# Antibody substitutions against a DUF2188 domain-containing protein

The target is a DUF2188 domain-containing protein from Rhodanobacteraceae.

Target sequence: MVVYTLKQADDGQWSICRLGMPLFTQMQLSPAIKLAREVARDEHHRNGQPTSVEMRGLGSLMRLAHFDRAAGTTAA

Starting antibody Fv, with each chain numbered sequentially: VH: EVQLVESGGGLVQPGGSLRLSCAASGFTSSNYAMSWVRQAPGKGLEWVATILQPLGVTYYLDSVKGRFTISRDSSKNTLYLQMNSLRAEDTAVYYCAPRHNLAFAYWGQGTLVTVSS VL: DIQMTQSPSSLSASVGDRVTITCKASQNIDDYLAWYQQKPGKAPKTLIYLASSLHTGVPSRFSGSGSGTDFTLTISSLQPEDFATYFCLQTDGYPYTFGQGTKVEIK

Folding the sequences together gives this model.
């Protein structure tokens, strides 16, 4: 499963990371969530791999989206 | 300093082809969704295409889908728009516009494409 | 497609006037709206993103407000360099769509 992670930098801006690698940086939270869901969905459609979008909270991860089937569930 | 330089515009007959280029510097283009936006003379702005880097996912305006191909060369930090089967309605200034935070953050000066018999 | 309707299509104003331009979306687009300024023969310039956030280097006399379907660009005290055409843009969904533009002219 491919996981996209939203991480907040020290300056308060957000990054979208795929497998620990930052792809998009210096973003506001709402656009970052929207873009992460977009790229996760498109990766799933292209290669069939399950994908998810997660955000790091204090002591936990919050799943924001998950794609694993043609009729898959999108979380919000 | 962010710089975007479009090139490759010109006069072409209907049915012809052109390839537009946008040379980008002063930012890491892999951090932006790269886009083309056009403006017909005396008219408003129209989004044409977007590519999400580095994944290579593309989106197109319906009227150009199948005729235009957006692409990039990461080694040259250059965005392309291959335009085939050109029509008079494609006549416009074409801007290279990186998208950041769901807005076009920067704009090039544009390159003019004229499709005329 | 999401249709964006600007009002007015044009206006005449004097230096120092307060100018208000509105943009209405055909459906809820949350705050995924940007404002652009364009002078004749020039590329557009980014003013506002996310409905109300001022782009770097944009004078504080520009402000944006609204969410959902109704959005406003305000110029609190019009300056000579502000005579231009203004466009809104929605980025909630593809295809991204612009408003038709509002031309601000000197009175």
């Amino acid at each position: 499963m491919v996981v996209y992670t939203l991480k907040q930098a020290d300056d308060g801006q957000w990054s979208i990371c795929r497998l620990g690698m930052p792809l998009f940086t210096q973003m506001q939270l709402s656009p970052a969530i929207k873009l992460a869901r977009e790229v996760a969905r498109d990766e799933h459609h292209r290669n069939g791999q399950p994908t998810s979008v997660e955000m790091r909270g204090l002591g936990s991860l919050m799943r924001l989206a998950h794609f694993d089937r043609a009729a898959g569930t999108t979380a919000a | 300093e962010v710089q975007l330089v479009e090139s490759g515009g010109g006069l072409v007959q209907p049915g012809g082809s052109l390839r537009l280029s946008c040379a980008a510097s002063g930012f890491t283009s892999s951090n932006y969704a790269m886009s083309w936006v056009r403006q017909a003379p005396g008219k408003g702005l129209e989004w044409v295409a977007t590519i999400l880097q580095p994944l290579g996912v593309t989106y197109y305006l319906d009227s150009v889908k199948g005729r235009f191909t957006i692409s990039r060369d990461s080694s040259k930090n250059t965005l392309y728009l291959q335009m085939n089967s050109l029509r008079a309605e494609d006549t416009a200034v074409y801007y290279c516009a990186p998208r950041h935070n769901l807005a076009f953050a920067y704009w090039g000066q544009g390159t003019l494409v004229t499709v005329s018999s | 497609d999401i249709q964006m309707t600007q009002s007015p299509s044009s206006l005449s104003a004097s230096v120092g006037d307060r100018v208000t331009i509105t943009c209405k979306a055909s459906q809820n687009i949350d705050d995924y709206l940007a404002w652009y300024q364009q002078k004749p023969g020039k590329a557009p310039k980014t003013l506002i993103y996310l409905a109300s956030s001022l782009h770097t280097g944009v004078p504080s006399r520009f402000s944006g407000s609204g969410s959902g379907t109704d959005f406003t660009l305000t110029i609190s005290s019009l300056q000579p360099e502000d005579f231009a055409t203004y466009f809104c843009l929605q980025t909630d969904g593809y295809p991204y769509t612009f408003g038709q533009g509002t031309k601000v002219e000197i009175k």

Every structure and binding effect described here comes from computation rather than measurement.

## The heavy-chain loops

We begin with heavy-chain N101F, in CDR-H3. Asn101 rests against the target's Met27, Gln28 and Pro31 and hydrogen-bonds to the Gln28 backbone. Predicted binding is weaker than for the starting design, and the variant has no reliable pose. Phenylalanine's ring cannot make that bond and may be too bulky.

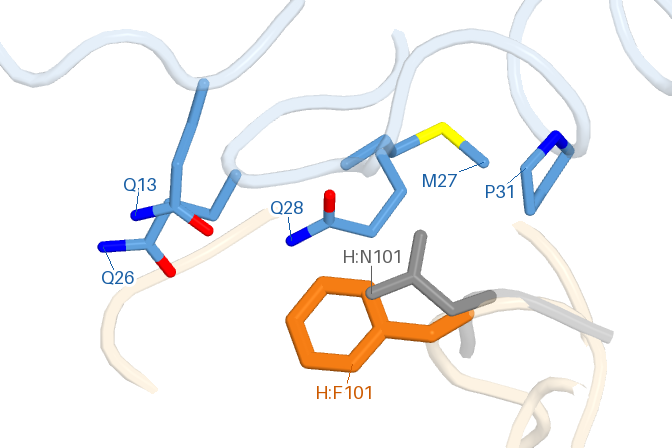
Heavy-chain N101F, laid onto the starting pose near target Gln26, Met27, Gln28 and Pro31, with the old side chain gray, the new one orange and target residues blue. Only one of the repeated predictions is pictured each time, with dashes for its possible hydrogen bonds; the discussion ignores those that don't recur across predictions.

Next is heavy-chain Y59K, in CDR-H2, where tyrosine lies against target Glu38 and hydrogen-bonds to Asp42. The modelled interaction gets stronger. Lysine forms a salt bridge with Asp42, and its positive charge probably suits this acidic face of the helix. This becomes the best design so far.

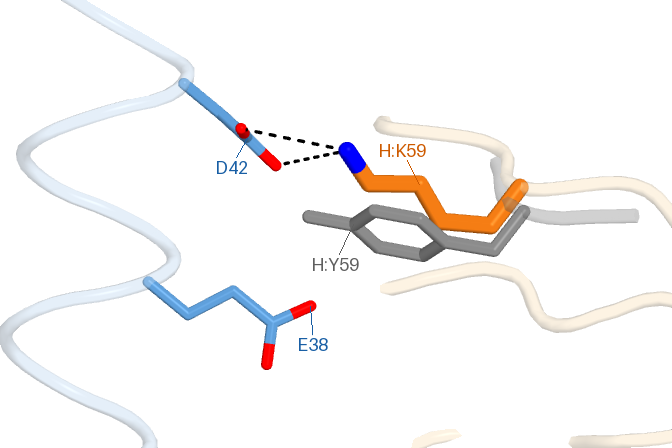
Heavy-chain Y59K with target Glu38 and Asp42.

Heavy-chain H100L replaces a CDR-H3 histidine that touches target Gln26 and hydrogen-bonds to its backbone. Predicted binding weakens. Leucine only grazes target Thr25, Gln26 and Met27, while heavy-chain Leu52 and Arg99 lose their contacts with target Glu38. The missing hydrogen bond may help position the loop, so we keep histidine.

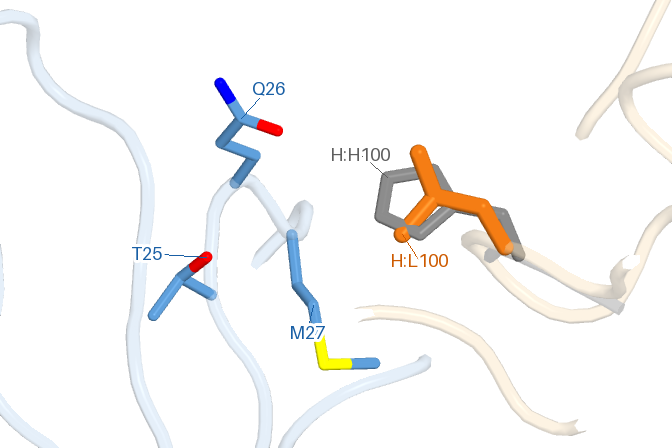
Heavy-chain H100L with target Thr25, Gln26 and Met27.

In CDR-H1, heavy-chain Y32F removes the hydroxyl from a tyrosine that just brushes target Phe24. The modelled interaction is about the same. Phenylalanine makes the same faint contact, suggesting the hydroxyl contributes little. Tyrosine stays.

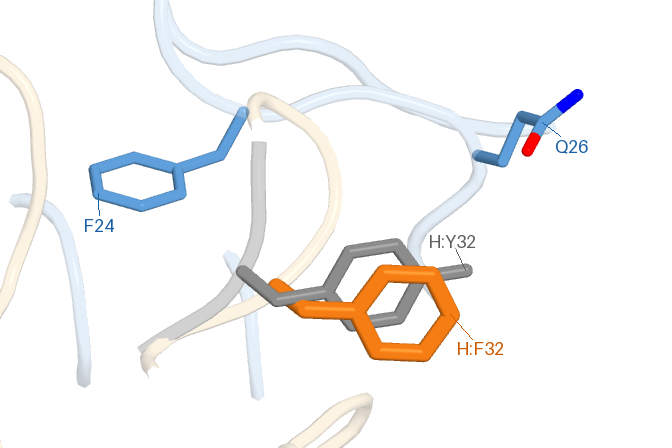
Heavy-chain Y32F with target Phe24 and Gln26.

## The light-chain loops

Now consider light-chain L50E, in CDR-L2, where leucine sits against target Gln28 and Pro31. Predicted binding is much weaker, and the variant cannot be placed with confidence. Burying a charge against proline's nonpolar ring is probably costly. We keep leucine.

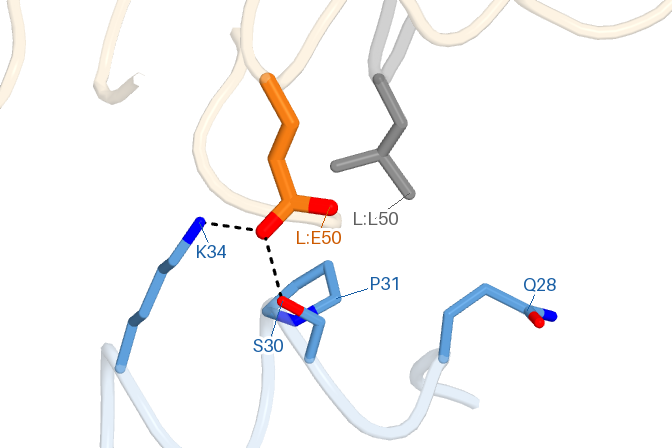
Light-chain L50E with target Gln28, Ser30, Pro31 and Lys34.

Along the same loop, light-chain S53T changes a serine with no consistent target contact. There is little change in predicted binding. Threonine makes no lasting contact either, so its extra methyl group seems to have nothing to engage. Serine remains.

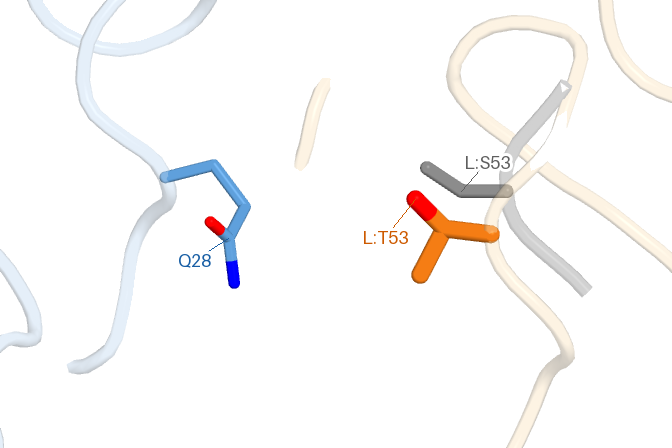
Light-chain S53T with target Gln28.

Light-chain T91E alters a CDR-L3 threonine that only skims target Lys34. The modelled interaction gets far weaker, with no dependable pose. So faint a contact does not explain the loss, though a longer, charged side chain might disturb the neighbouring loops. We retain threonine.

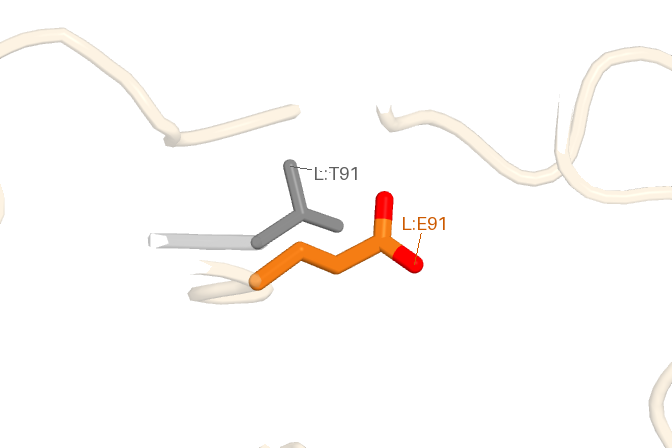
Light-chain T91E, with no target residue close enough to be drawn.

In CDR-L1, light-chain Y32D replaces a tyrosine that hydrogen-bonds to target Ser30 and leans against Lys34. Predicted binding is again much weaker, and the pose is uncertain. Aspartate could in principle pair with lysine, but it likely lacks the reach and surface of the ring. Tyrosine is kept.

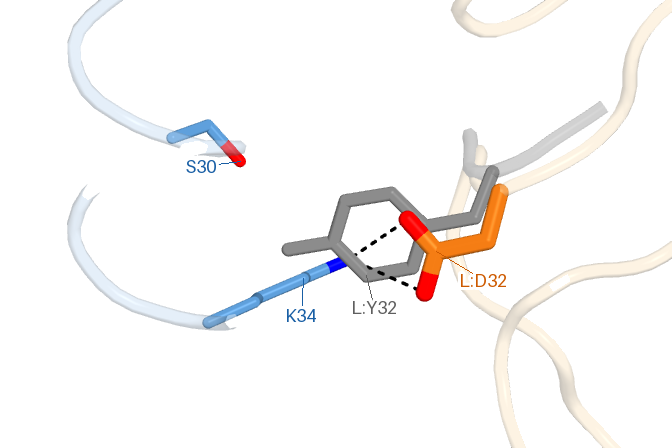
Light-chain Y32D with target Ser30 and Lys34.

## Around the target's Pro31

We return to the asparagine that meets target Met27, Pro31 and the Gln28 backbone, this time with heavy-chain N101H. The modelled interaction weakens sharply, and no trustworthy pose emerges. Histidine can form hydrogen bonds, so polarity alone seems insufficient. Both rings tried here may fit less well than the compact asparagine, which stays.

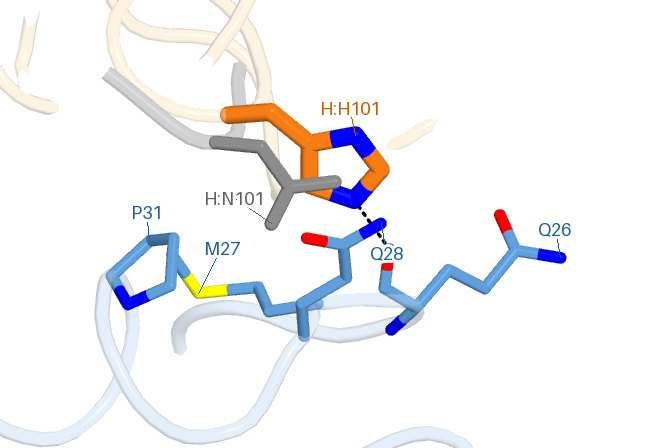
Heavy-chain N101H with target Gln26, Met27, Gln28 and Pro31.

Light-chain L50Y puts an aromatic ring where leucine touches target Gln28 and Pro31. Predicted binding is weaker. Tyrosine contacts Pro31 and hydrogen-bonds to target Ser30, and heavy-chain His100 gains a bond to the target's Thr25 backbone, but position 50 loses Gln28. These contacts do not clearly explain the result, and added hydrogen bonds evidently guarantee nothing. Leucine stays.

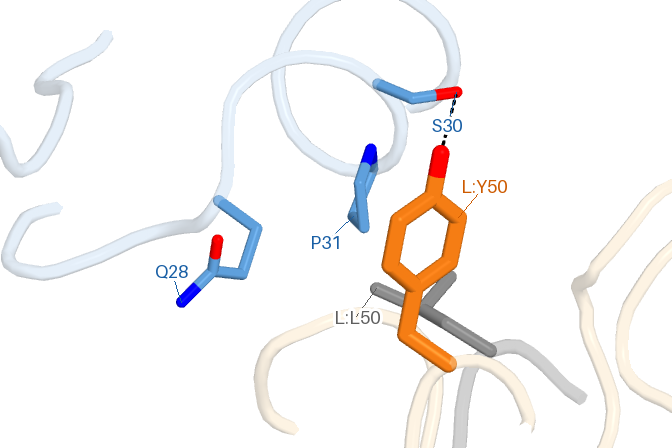
Light-chain L50Y with target Gln28, Ser30 and Pro31.

Heavy-chain L102I changes the branching of a CDR-H3 leucine that nestles against target Pro31 and Lys34. The modelled interaction becomes far weaker, leaving the pose in doubt. Isoleucine is the same size, but branches right beside the backbone, which may crowd the loop. We set it aside.

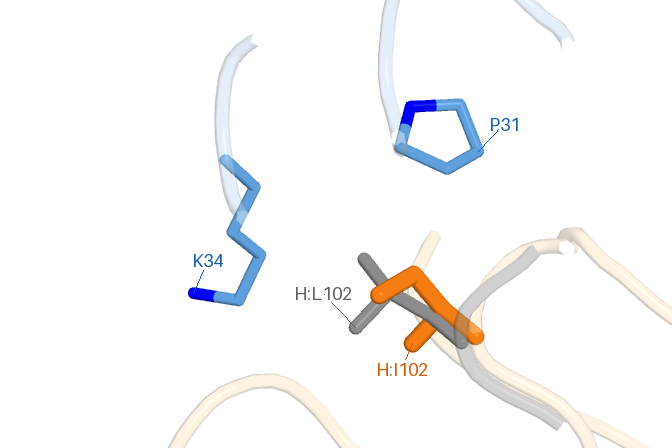
Heavy-chain L102I with target Pro31 and Lys34.

## The edges of the interface

Back in CDR-H2, heavy-chain L55F replaces a leucine touching target Val39. Here predicted binding is stronger. Phenylalanine lies against target Arg18, Glu43 and Arg46, and heavy-chain Gln53 picks up contact with target Phe24. A broad, flat ring plausibly fits well against those long side chains. The best design so far now carries Y59K and L55F.

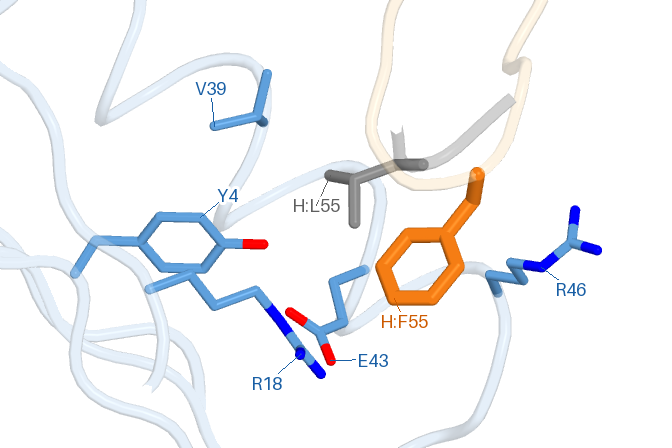
Heavy-chain L55F with target Tyr4, Arg18, Val39, Glu43 and Arg46.

Light-chain L50H revisits the leucine beside target Gln28 and Pro31. The modelled interaction is essentially unchanged. Histidine keeps the Pro31 contact, light-chain Tyr49 now meets target Gln28, and heavy-chain Leu52 reaches target Val39. The site seems to tolerate a modest, largely uncharged side chain better than glutamate or the larger tyrosine. We stay with leucine.

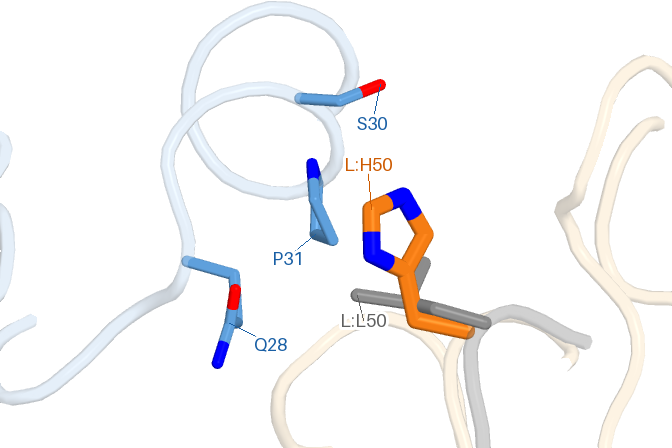
Light-chain L50H with target Gln28, Ser30 and Pro31.

With heavy-chain Y32K, we add charge where tyrosine now grazes target Phe24 and Gln26. Predicted binding holds roughly steady. Lysine only brushes Phe24, and this position appears too peripheral for either substitution to matter. Tyrosine remains.

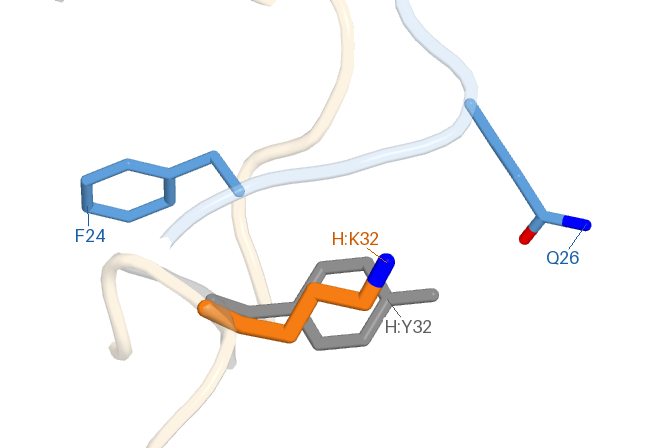
Heavy-chain Y32K with target Phe24 and Gln26.

## CDR-H3 along the target's loop and helix

Heavy-chain H100L now appears in the design containing Phe55. Here histidine contacts target Gln26 and Met27 and hydrogen-bonds to the Gln26 backbone. The modelled interaction gets weaker. Leucine again only skims target Thr25, Gln26 and Met27, and seeing this in two backgrounds suggests that the backbone bond matters. Histidine is retained.

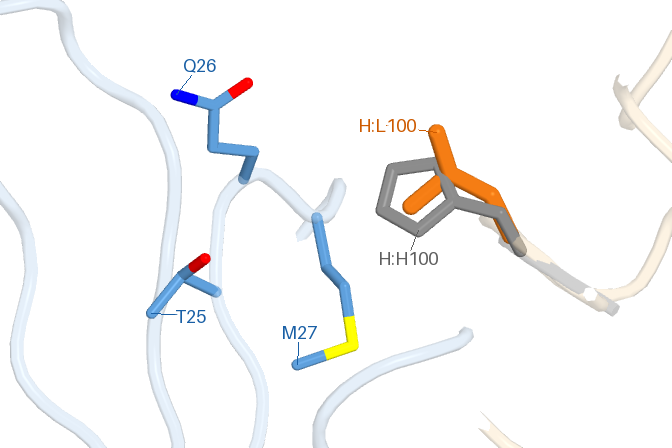
Heavy-chain H100L with target Thr25, Gln26 and Met27.

Heavy-chain L102Y enlarges the leucine that sits against target Pro31 and Lys34. Predicted binding strengthens. Tyrosine keeps both contacts, adds target Leu35, and hydrogen-bonds to Glu38 and to the backbone of Lys34 and Leu35. Light-chain Tyr32 also gains contact with target Pro31 and a bond to the Ser30 backbone. The ring probably fills space along the helix while delivering its hydroxyl to polar partners. L102Y joins the best design so far.

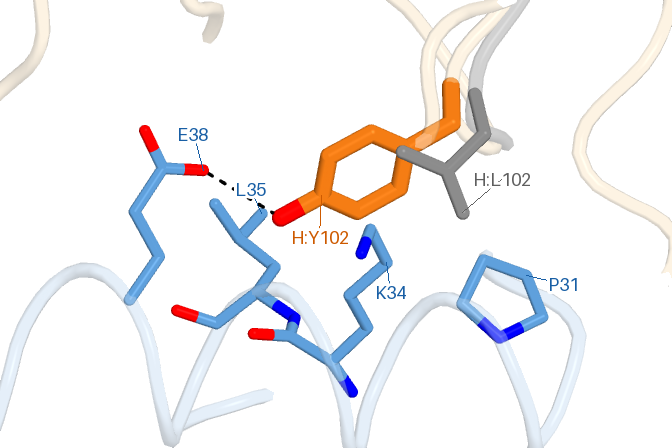
Heavy-chain L102Y with target Pro31, Lys34, Leu35 and Glu38.

Heavy-chain Y102M exchanges that tyrosine, with its contacts to target Pro31, Lys34, Leu35 and Glu38, for a flexible side chain. The modelled interaction is weaker. Methionine touches only Pro31 and Lys34, the hydrogen bonds from this position disappear, and light-chain Tyr32 loses target Pro31. Nonpolar contact alone apparently cannot match a ring with a hydroxyl, so tyrosine stays.

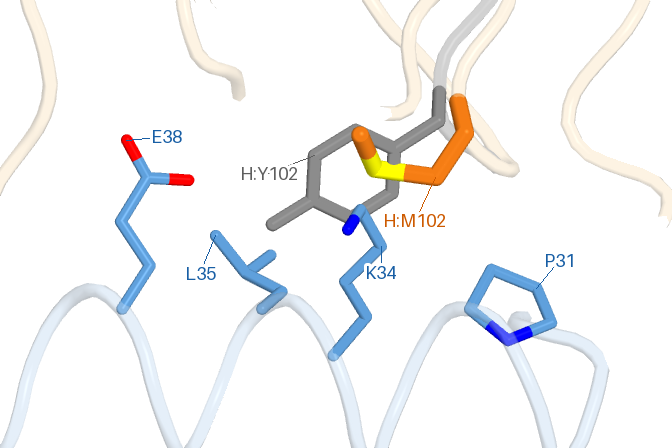
Heavy-chain Y102M with target Pro31, Lys34, Leu35 and Glu38.

## The whole interface

The best design overall carries heavy-chain Y59K, L55F and L102Y, with the light chain unchanged. Its predicted binding is far stronger than that of the starting design, and its interface is modelled with confidence.

Final sequence: VH: EVQLVESGGGLVQPGGSLRLSCAASGFTSSNYAMSWVRQAPGKGLEWVATILQPFGVTKYLDSVKGRFTISRDSSKNTLYLQMNSLRAEDTAVYYCAPRHNYAFAYWGQGTLVTVSS VL: DIQMTQSPSSLSASVGDRVTITCKASQNIDDYLAWYQQKPGKAPKTLIYLASSLHTGVPSRFSGSGSGTDFTLTISSLQPEDFATYFCLQTDGYPYTFGQGTKVEIK

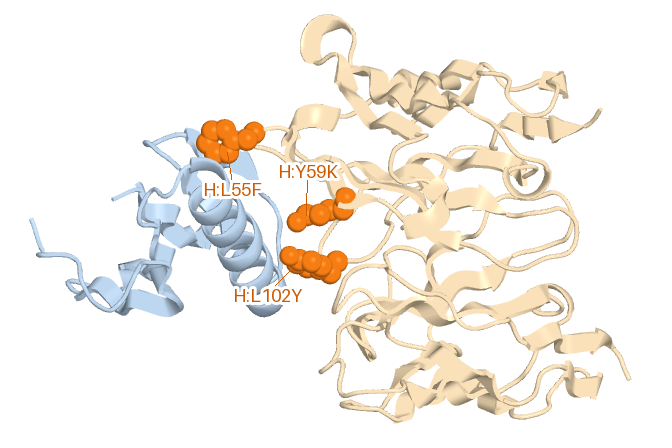
The final complex, with the target pale blue, the binder pale orange and the side chains that differ from the start as orange spheres.

So what does this target want? Along its helix, the predictions favor tyrosine at heavy-chain 102, spanning target Pro31 to Glu38, lysine at heavy-chain 59 opposite Asp42, and an aromatic ring at heavy-chain 55 against Glu43 and Arg46. Along the preceding loop, they favor heavy-chain His100 and Asn101, which hydrogen-bond to the backbone of target Gln26 and Gln28. On the light chain, they favor Tyr32 against target Ser30, Pro31 and Lys34, and leucine or histidine at position 50 beside Pro31.

Heavy-chain Arg99 and light-chain Tyr94 also engage target Glu38, and light-chain Asp92 pairs with target Lys34, although no variant tests these residues. Heavy-chain 32 and light-chain 53 tolerate the substitutions tried, without predicted gain.

The predictions argue against acidic side chains at light-chain 32, 50 and 91, even with the target's Lys34 nearby, and against tyrosine at light-chain 50. On the heavy chain, they disfavor leucine at 100, rings at 101, and isoleucine or methionine in place of tyrosine at 102.